# A minibinder for a bacterial winged-helix response regulator

The target is a bacterial two-component transcriptional regulator of the winged helix family.

Target sequence: MVEVLIVEDDVDLRKILEFSLERAGYKTVQAGSAEAGLELVSDRTRLILLDVMLPGMSGYEFASVLREKGYKTPVIFLTARSSEEDLLSGFASGGDDYMGKPFSTAELLARIGAVLKRSTPGCSGSVSCGPLTIDLDMEKVFLDGAEVLFSRKEYEILTFLIQHQGTLFTRSQIIKALWLDAPYVIDRTVDVHIAHIRSKLDVHKGLLISRVGFGYGLKYEA

Starting binder: MSRRERRERERRRRILRRQLNAALRRYREAKAIYERYYERFEEVEDELERGPSEEKLREFRALEVNIEEQFERVERLQDEALVIADAFLQVL

The predicted pose of the binder on its target:
Amino acid sequence: MVEVLIVEDDVDLRKILEFSLERAGYKTVQAGSAEAGLELVSDRTRLILLDVMLPGMSGYEFASVLREKGYKTPVIFLTARSSEEDLLSGFASGGDDYMGKPFSTAELLARIGAVLKRSTPGCSGSVSCGPLTIDLDMEKVFLDGAEVLFSRKEYEILTFLIQHQGTLFTRSQIIKALWLDAPYVIDRTVDVHIAHIRSKLDVHKGLLISRVGFGYGLKYEA
Amino acid sequence: MSRRERRERERRRRILRRQLNAALRRYREAKAIYERYYERFEEVEDELERGPSEEKLREFRALEVNIEEQFERVERLQDEALVIADAFLQVL
Repeated sequence: MVEVLIVEDDVDLRKILEFSLERAGYKTVQAGSAEAGLELVSDRTRLILLDVMLPGMSGYEFASVLREKGYKTPVIFLTARSSEEDLLSGFASGGDDYMGKPFSTAELLARIGAVLKRSTPGCSGSVSCGPLTIDLDMEKVFLDGAEVLFSRKEYEILTFLIQHQGTLFTRSQIIKALWLDAPYVIDRTVDVHIAHIRSKLDVHKGLLISRVGFGYGLKYEA
Repeated sequence: MSRRERRERERRRRILRRQLNAALRRYREAKAIYERYYERFEEVEDELERGPSEEKLREFRALEVNIEEQFERVERLQDEALVIADAFLQVL
């Protein structure tokens, strides 16, 4: 699961950020201050949501210390004003971004997706369908460059579909391909797995196309 | 911002906080049930892969039905929580 550190002093905002990220499949770690955030950041941290306006150590100071410690973790700065965006462009690395308040949960997730996509692995043995990448050698799945954990059967289904992207497979075809000698598997069994995969894809669930009478497939339309 | 505007903003925040807390609790409870069913579903699937069992097959079929019902409930509760969260973001 992709771990996101939230550095925000407003309890209500932290709660909304946590909900939005958790529904999208991210693990959250929360800090109510920049000082606490610096203690919680680690090599597991894939992205930081950072309020610029923090009591005590400011978001600017947090970002400076973060880079001094050698962390290259992407940061999304939460700003109240466009003039802060101009200042933040002077502090941001090439992988960082900013987002002005107020924002919607959809705008938040879109921005996170864009930032994470810039760090998507591009190694040999990988297959991609837009933001979804599967490293076939390591048997790891990435969304916007962030690893997402899937069960063995879910991985097998995803791998089958991504290797034939653009093609729809009926539930019977999926069963025949992935469940050899398994009389306990019926169409509903496939539907249960597909729904869980789709929930893990969350904002990218549109990659997983379903069409009555034709089945399931993966397709990216940029 | 006037003191009256700050008080009104704080009242709206209190109302939305209560609504969000209730919606999140219902969503998280439903999500936990769904994930527990799905985890058990995968365990039973592994067991059936290793060998037939009428008892395990009956459990598997019941889980499939329960999971489908819980998935729909989770989706509804998630949508409700999102509406409240977006409204709350506008007053923060």

All structures and changes in binding described here were predicted by computation, and none was checked by experiment.

## Around the target's I16, R188 and H196

Trial 1 made E68->H and F88->I in helix 2 of the starting binder, which served as the first template (the best design so far). The predicted interface became neither stronger nor weaker. E68 had formed a salt bridge with the target's R188 while lying near the like-charged D191, and histidine made no steady contact. Losing an attraction and a repulsion together may have cost little. I88 still packed on the target's I16 but, unlike phenylalanine, missed D12.

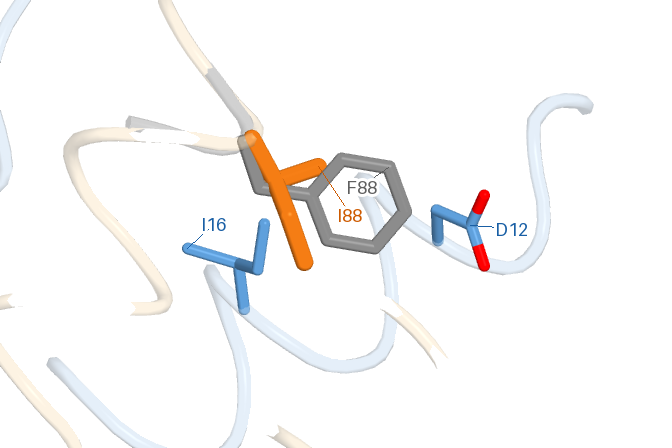
F88->I beside the target's D12 and I16, with the old side chain gray, the new one orange and target residues blue. Throughout, dashed lines are the polar contacts of just the one model drawn; the discussion ignores those that don't recur across predictions.

In trial 2, under E35->R in helix 1, predicted affinity went down. Glutamate had hydrogen-bonded to the target's H196, whereas arginine found no lasting partner. The binder's Y34 gained a bond to H196, apparently without making up the difference. The template stayed.

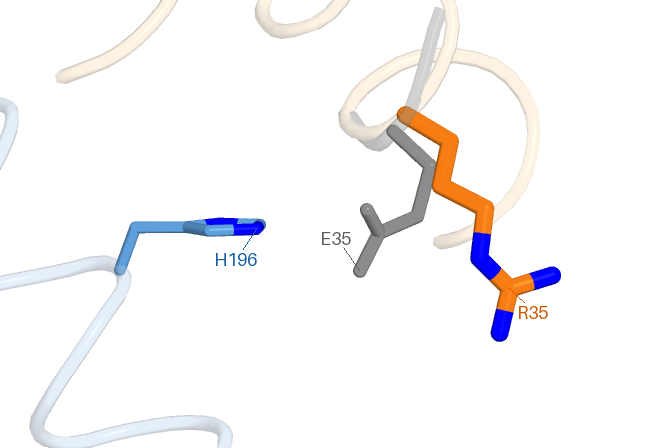
E35->R and the target's H196.

Trial 3 paired N21->W in helix 1 with E68->L, and tighter binding was computed. Tryptophan packed on the target's K15, to which asparagine had hydrogen-bonded. Leucine gave up the salt bridge and lay against the target's R188, D191 and V192. Charged side chains have nonpolar stems, so leucine could plausibly cover them without bringing a negative charge near D191. The design improved despite losing the bond from E35 to the target's H196. Neither substitution could be credited alone, and both entered the template.

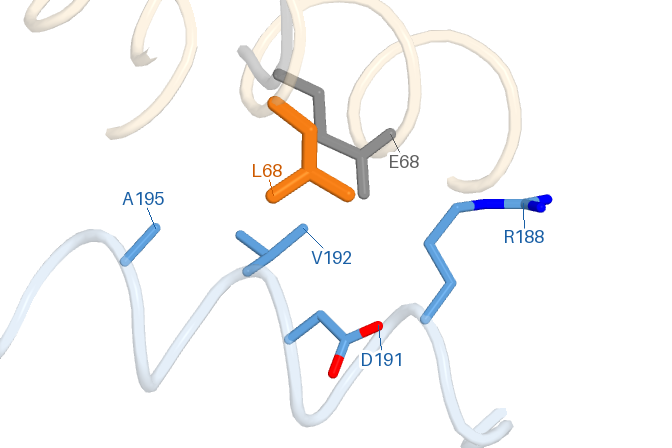
E68->L with the target's R188, D191, V192 and A195.

When trial 4 applied F60->T in helix 2, predicted binding fell. The ring had rested on the target's Y184 and T189, and threonine, probably too short, held on to neither. The template kept F60.

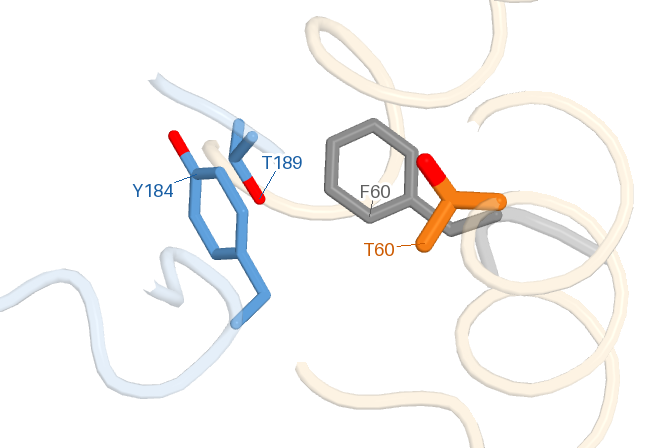
F60->T near the target's Y184 and T189.

Trial 5, Y34->F in helix 1, was a predicted improvement. Removing the hydroxyl ended a hydrogen bond to the target's H196, but the ring still packed there and now also touched S199. The binder's E35 regained its bond to H196, and Y38 added packing on the target's E154 and H193. One reading is that the histidine was better served by a plain ring with an acidic neighbor. F34 joined the template.

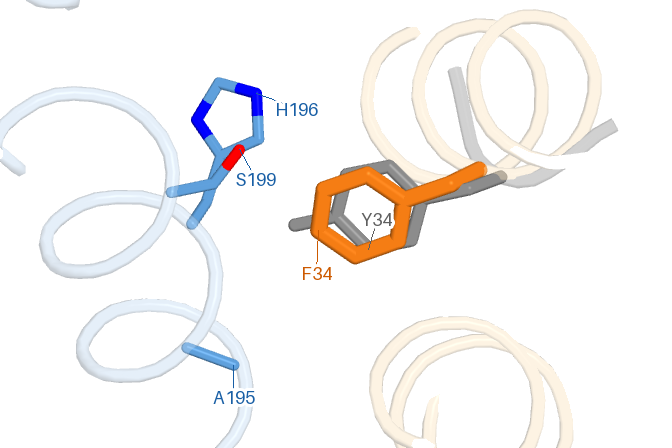
Y34->F with the target's A195, H196 and S199.

## The H193 helix and the Y184 loop

Trial 6 combined E35->D and F41->Y in helix 1, and the modelled interface became much weaker. Aspartate, a carbon shorter than glutamate, only grazed the target's H196. Tyrosine kept the packing on the target's V192 and H193 but lost T189, as did the binder's E64. Both changes looked conservative, and their shares of the damage could not be separated. Neither was kept.

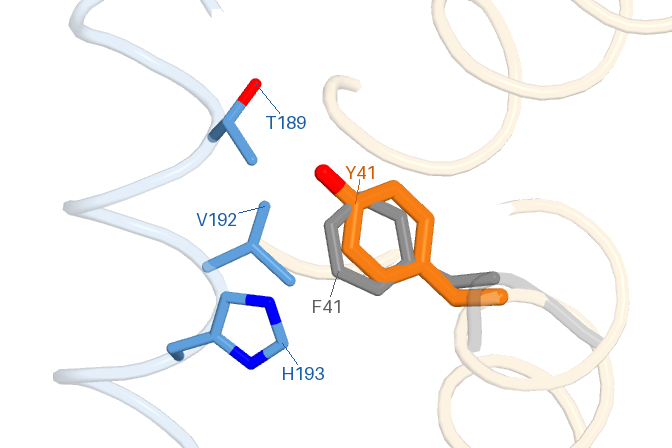
F41->Y with the target's T189, V192 and H193.

Under E45->Y in helix 1, trial 7, expected affinity dropped. Glutamate had hydrogen-bonded to the target's W179 and H193, while tyrosine packed on V185 instead. A carboxylate is a good acceptor for ring NH groups, and the new packing apparently could not replace that pairing. The template retained E45.

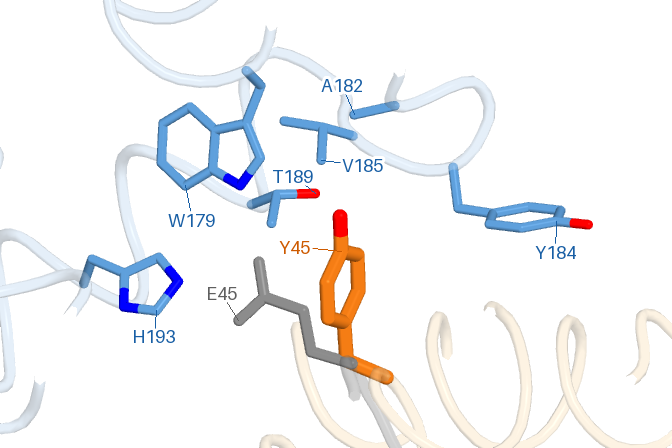
E45->Y among the target's W179, A182, Y184, V185, T189 and H193.

For R61->V in helix 2, trial 8, the computed result was weaker binding. Arginine had hydrogen-bonded to the backbone of the target's Y184 and packed on I186. Valine merely brushed the target's R188. Reaching the loop seemed to be worth more than any repulsion between R61 and R188, and arginine stayed.

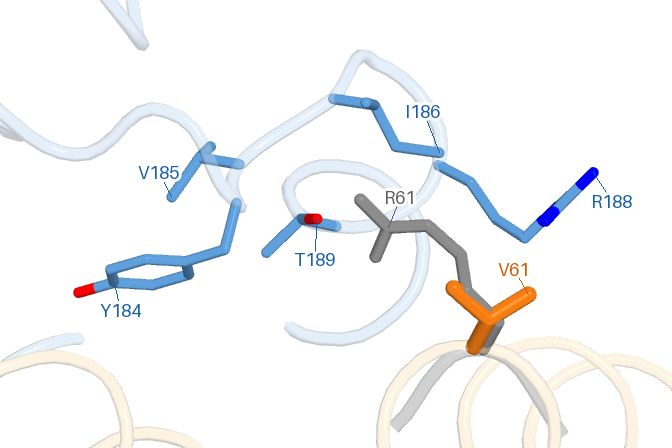
R61->V with the target's Y184, V185, I186, R188 and T189.

With E49->D in helix 1 and F88->H applied in trial 9, predicted binding stayed flat. Aspartate packed on and hydrogen-bonded to the target's Y184, which glutamate had hardly reached. Histidine covered the target's D12 and I16 as phenylalanine had. The contacts did not explain why the added bond brought no net gain, and the template was unchanged.

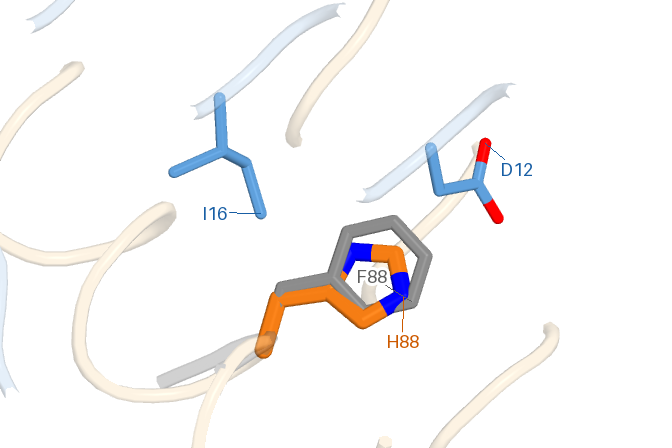
F88->H beside the target's D12 and I16.

## The T105 and V192 patches

Trial 10, D86->N in helix 2, amounted to a neutral change in the prediction. Like aspartate, asparagine packed on the target's S104 and hydrogen-bonded to T105, including its backbone. The site thus appeared to need hydrogen bonding more than charge. D86 remained.

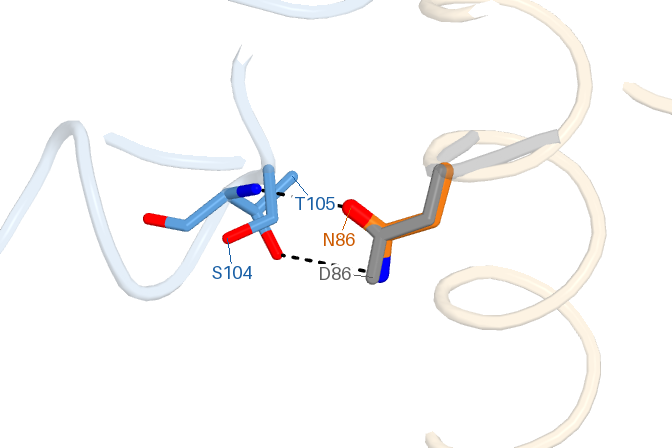
D86->N at the target's S104 and T105.

Trial 11 brought together Y38->L and E42->Y in helix 1 and V65->L in helix 2, and the predicted interface weakened. Y38 had hydrogen-bonded to the target's E154 and H193 and packed on them, V192 and H196. Leucine retained only H196. Y42 traded a hydrogen bond to the target's S151 for bonds to E154 and H196, and packed on S151, H193 and H196. Position 65 still touched the target's R188. Meanwhile the binder's F34 and E35 lost H196, suggesting that the new ring did not replace the original network. All three substitutions were dropped.

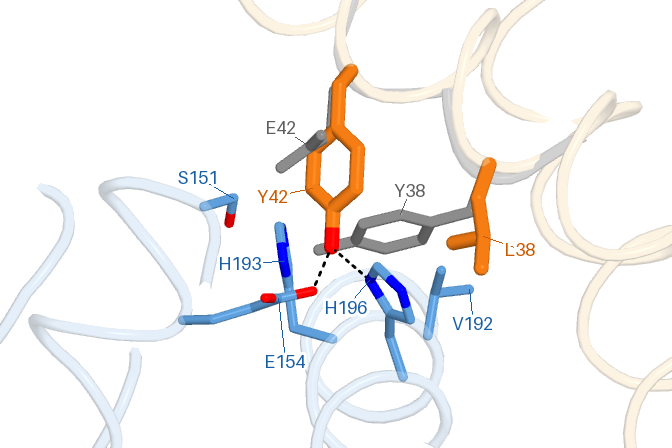
Y38->L and E42->Y with the target's S151, E154, V192, H193 and H196.

Under D86->E in trial 12, computed affinity held steady. The longer acid preserved the hydrogen bonds to the target's T105 and added packing there, while the binder's Q90 lost the target's P102. Position 86 evidently tolerated modest changes in length as well as charge. The template was left alone.

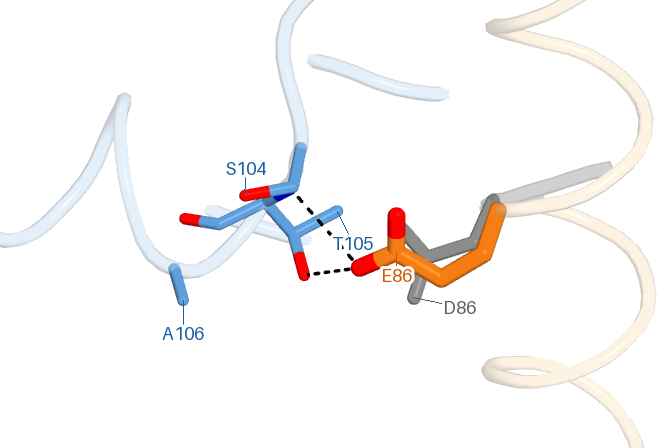
D86->E with the target's S104, T105 and A106.

Far weaker binding was computed for trial 13, E64->Y with Q78->S, both in helix 2. E64 had made a salt bridge to the target's R188, hydrogen-bonded to T189 and packed on both and on V192. Tyrosine only packed on the target's I186 and R188, and the binder's R61 lost its hold on the Y184 loop. Serine hydrogen-bonded to the target's R23, where glutamine had packed, but gave up the bond to D202. The disruption around position 64 was the likelier cause, though it was not isolated. Neither change was adopted.

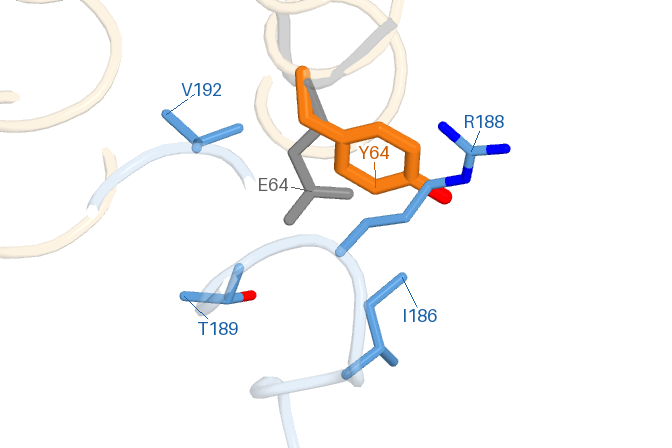
E64->Y with the target's I186, R188, T189 and V192.

## The D12–R23 helix and the surrounding contacts

When trial 14 applied W21->Y, expected binding stayed level. Tyrosine still packed on the target's K15 and added a hydrogen bond to D12, while the binder's L24 lost touch with K15. Either ring seemed adequate against the lysine, and the template kept W21.

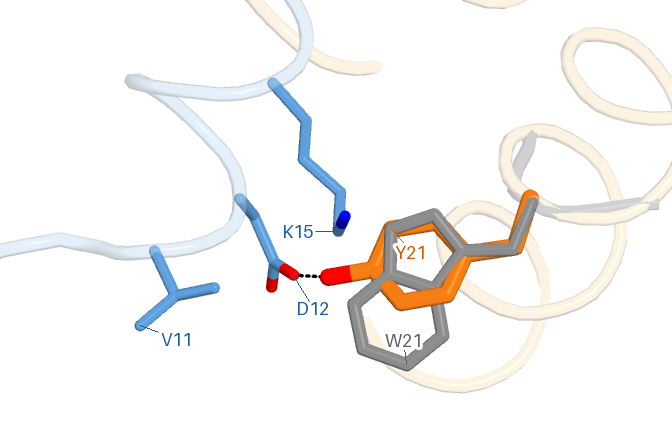
W21->Y near the target's V11, D12 and K15.

Trial 15, F88->Y, came out neutral in the prediction. The ring still packed on the target's D12 and I16, and its hydroxyl bonded to D12. However, the binder's R13 lost its salt bridges to the target's D10 and D12, so one polar interaction may simply have displaced others. F88 stayed.

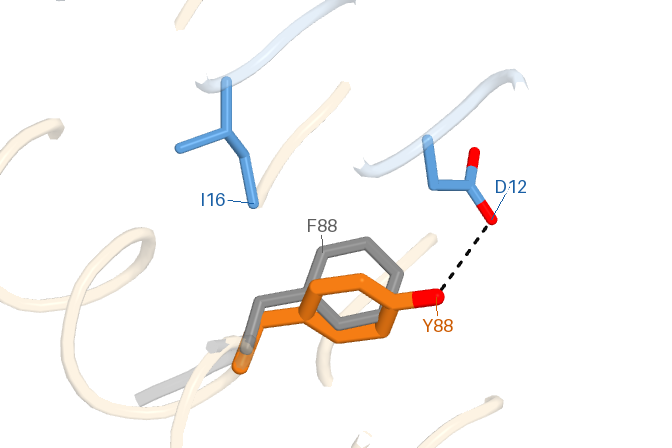
F88->Y beside the target's D12 and I16.

Under trial 16's F71->Y, Q78->K and A85->S, all in helix 2, the modelled interface became stronger. The ring at 71 kept the target's A195 and shifted from R198 to S199. Lysine turned the hydrogen bond with the target's D202 into a salt bridge and still packed on R23, although it lay near the positive charges of R23 and K205. Serine touched the target's I16 as alanine had. The salt bridge was a plausible source of the gain, but no substitution was tested separately. All three entered the template.

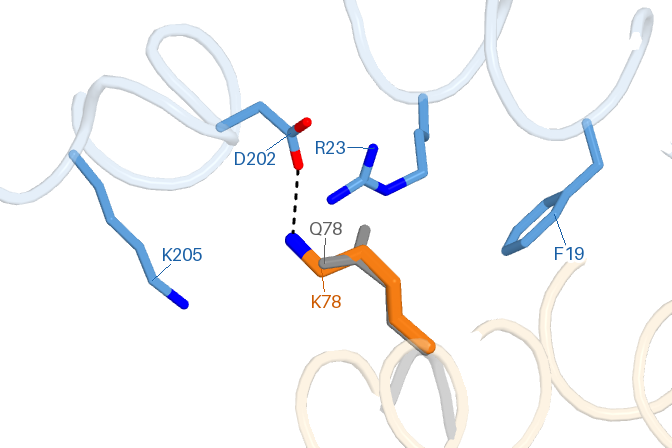
Q78->K with the target's F19, R23, D202 and K205.

In trial 17, under L24->M, E45->K and R61->M, predicted affinity fell steeply. Methionine at 24, in helix 1, kept the target's F19 and added K15. K45 lost the bonds to the target's W179 and H193, and M61 lost Y184 and I186, leaving neither with a stable contact. The binder shifted on the target, and its R28 lost salt bridges to the target's E18 and E22. This agreed with the single substitutions at 45 and 61, although blame could not be apportioned. The template was kept.

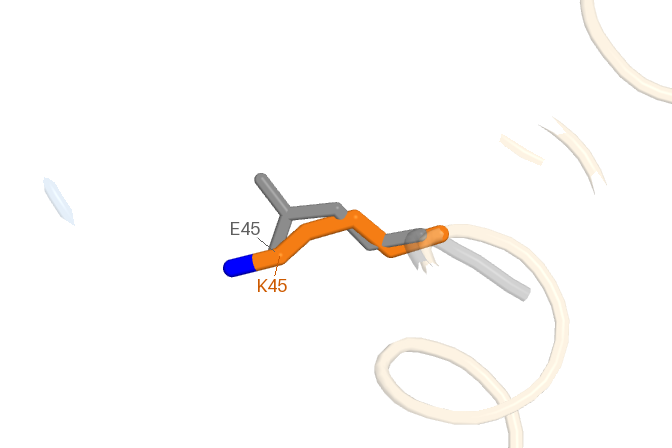
E45->K, with the old binder laid onto the new pose and no target residue close enough to draw.

## The whole interface

The best design came from trial 16 and carried N21->W, Y34->F, E68->L, F71->Y, Q78->K and A85->S. It was predicted to bind far better than the start, with a confidently modelled interface.

Final binder: MSRRERRERERRRRILRRQLWAALRRYREAKAIFERYYERFEEVEDELERGPSEEKLREFRALEVNILEQYERVERLKDEALVISDAFLQVL

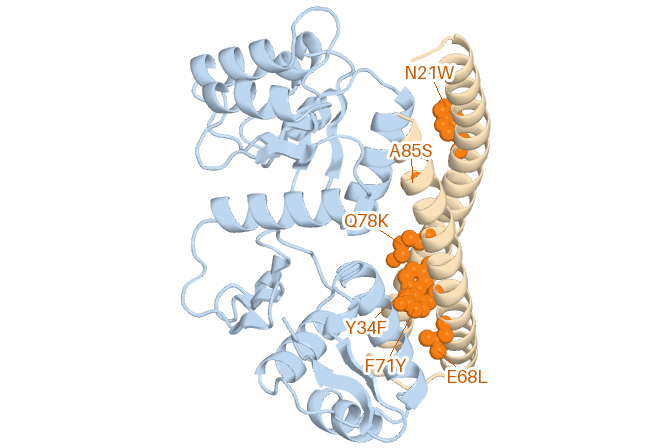
The final complex, with the target pale blue, the binder pale orange and side chains that differ from the start as orange spheres.

The predictions favor a binder that combines nonpolar cover with polar groups of the right reach around the target's W179–S199 region. Single substitutions support phenylalanine at binder positions 34 and 60, glutamate at 35 and 45, and arginine at 61. Combined substitutions suggest, less firmly, keeping Y38, F41 and E64 and choosing leucine at 68, tyrosine at 71, lysine at 78 and an aromatic ring at 21.

Elsewhere there appears to be more freedom. Position 86 accepts aspartate, asparagine or glutamate against the target's T105, and position 88 tolerates several side chains that cover the target's I16. The changes to avoid are shortening binder residues 60 or 61, reversing the charge at 35, and replacing the acids at 45 or, probably, 64 with bulky rings.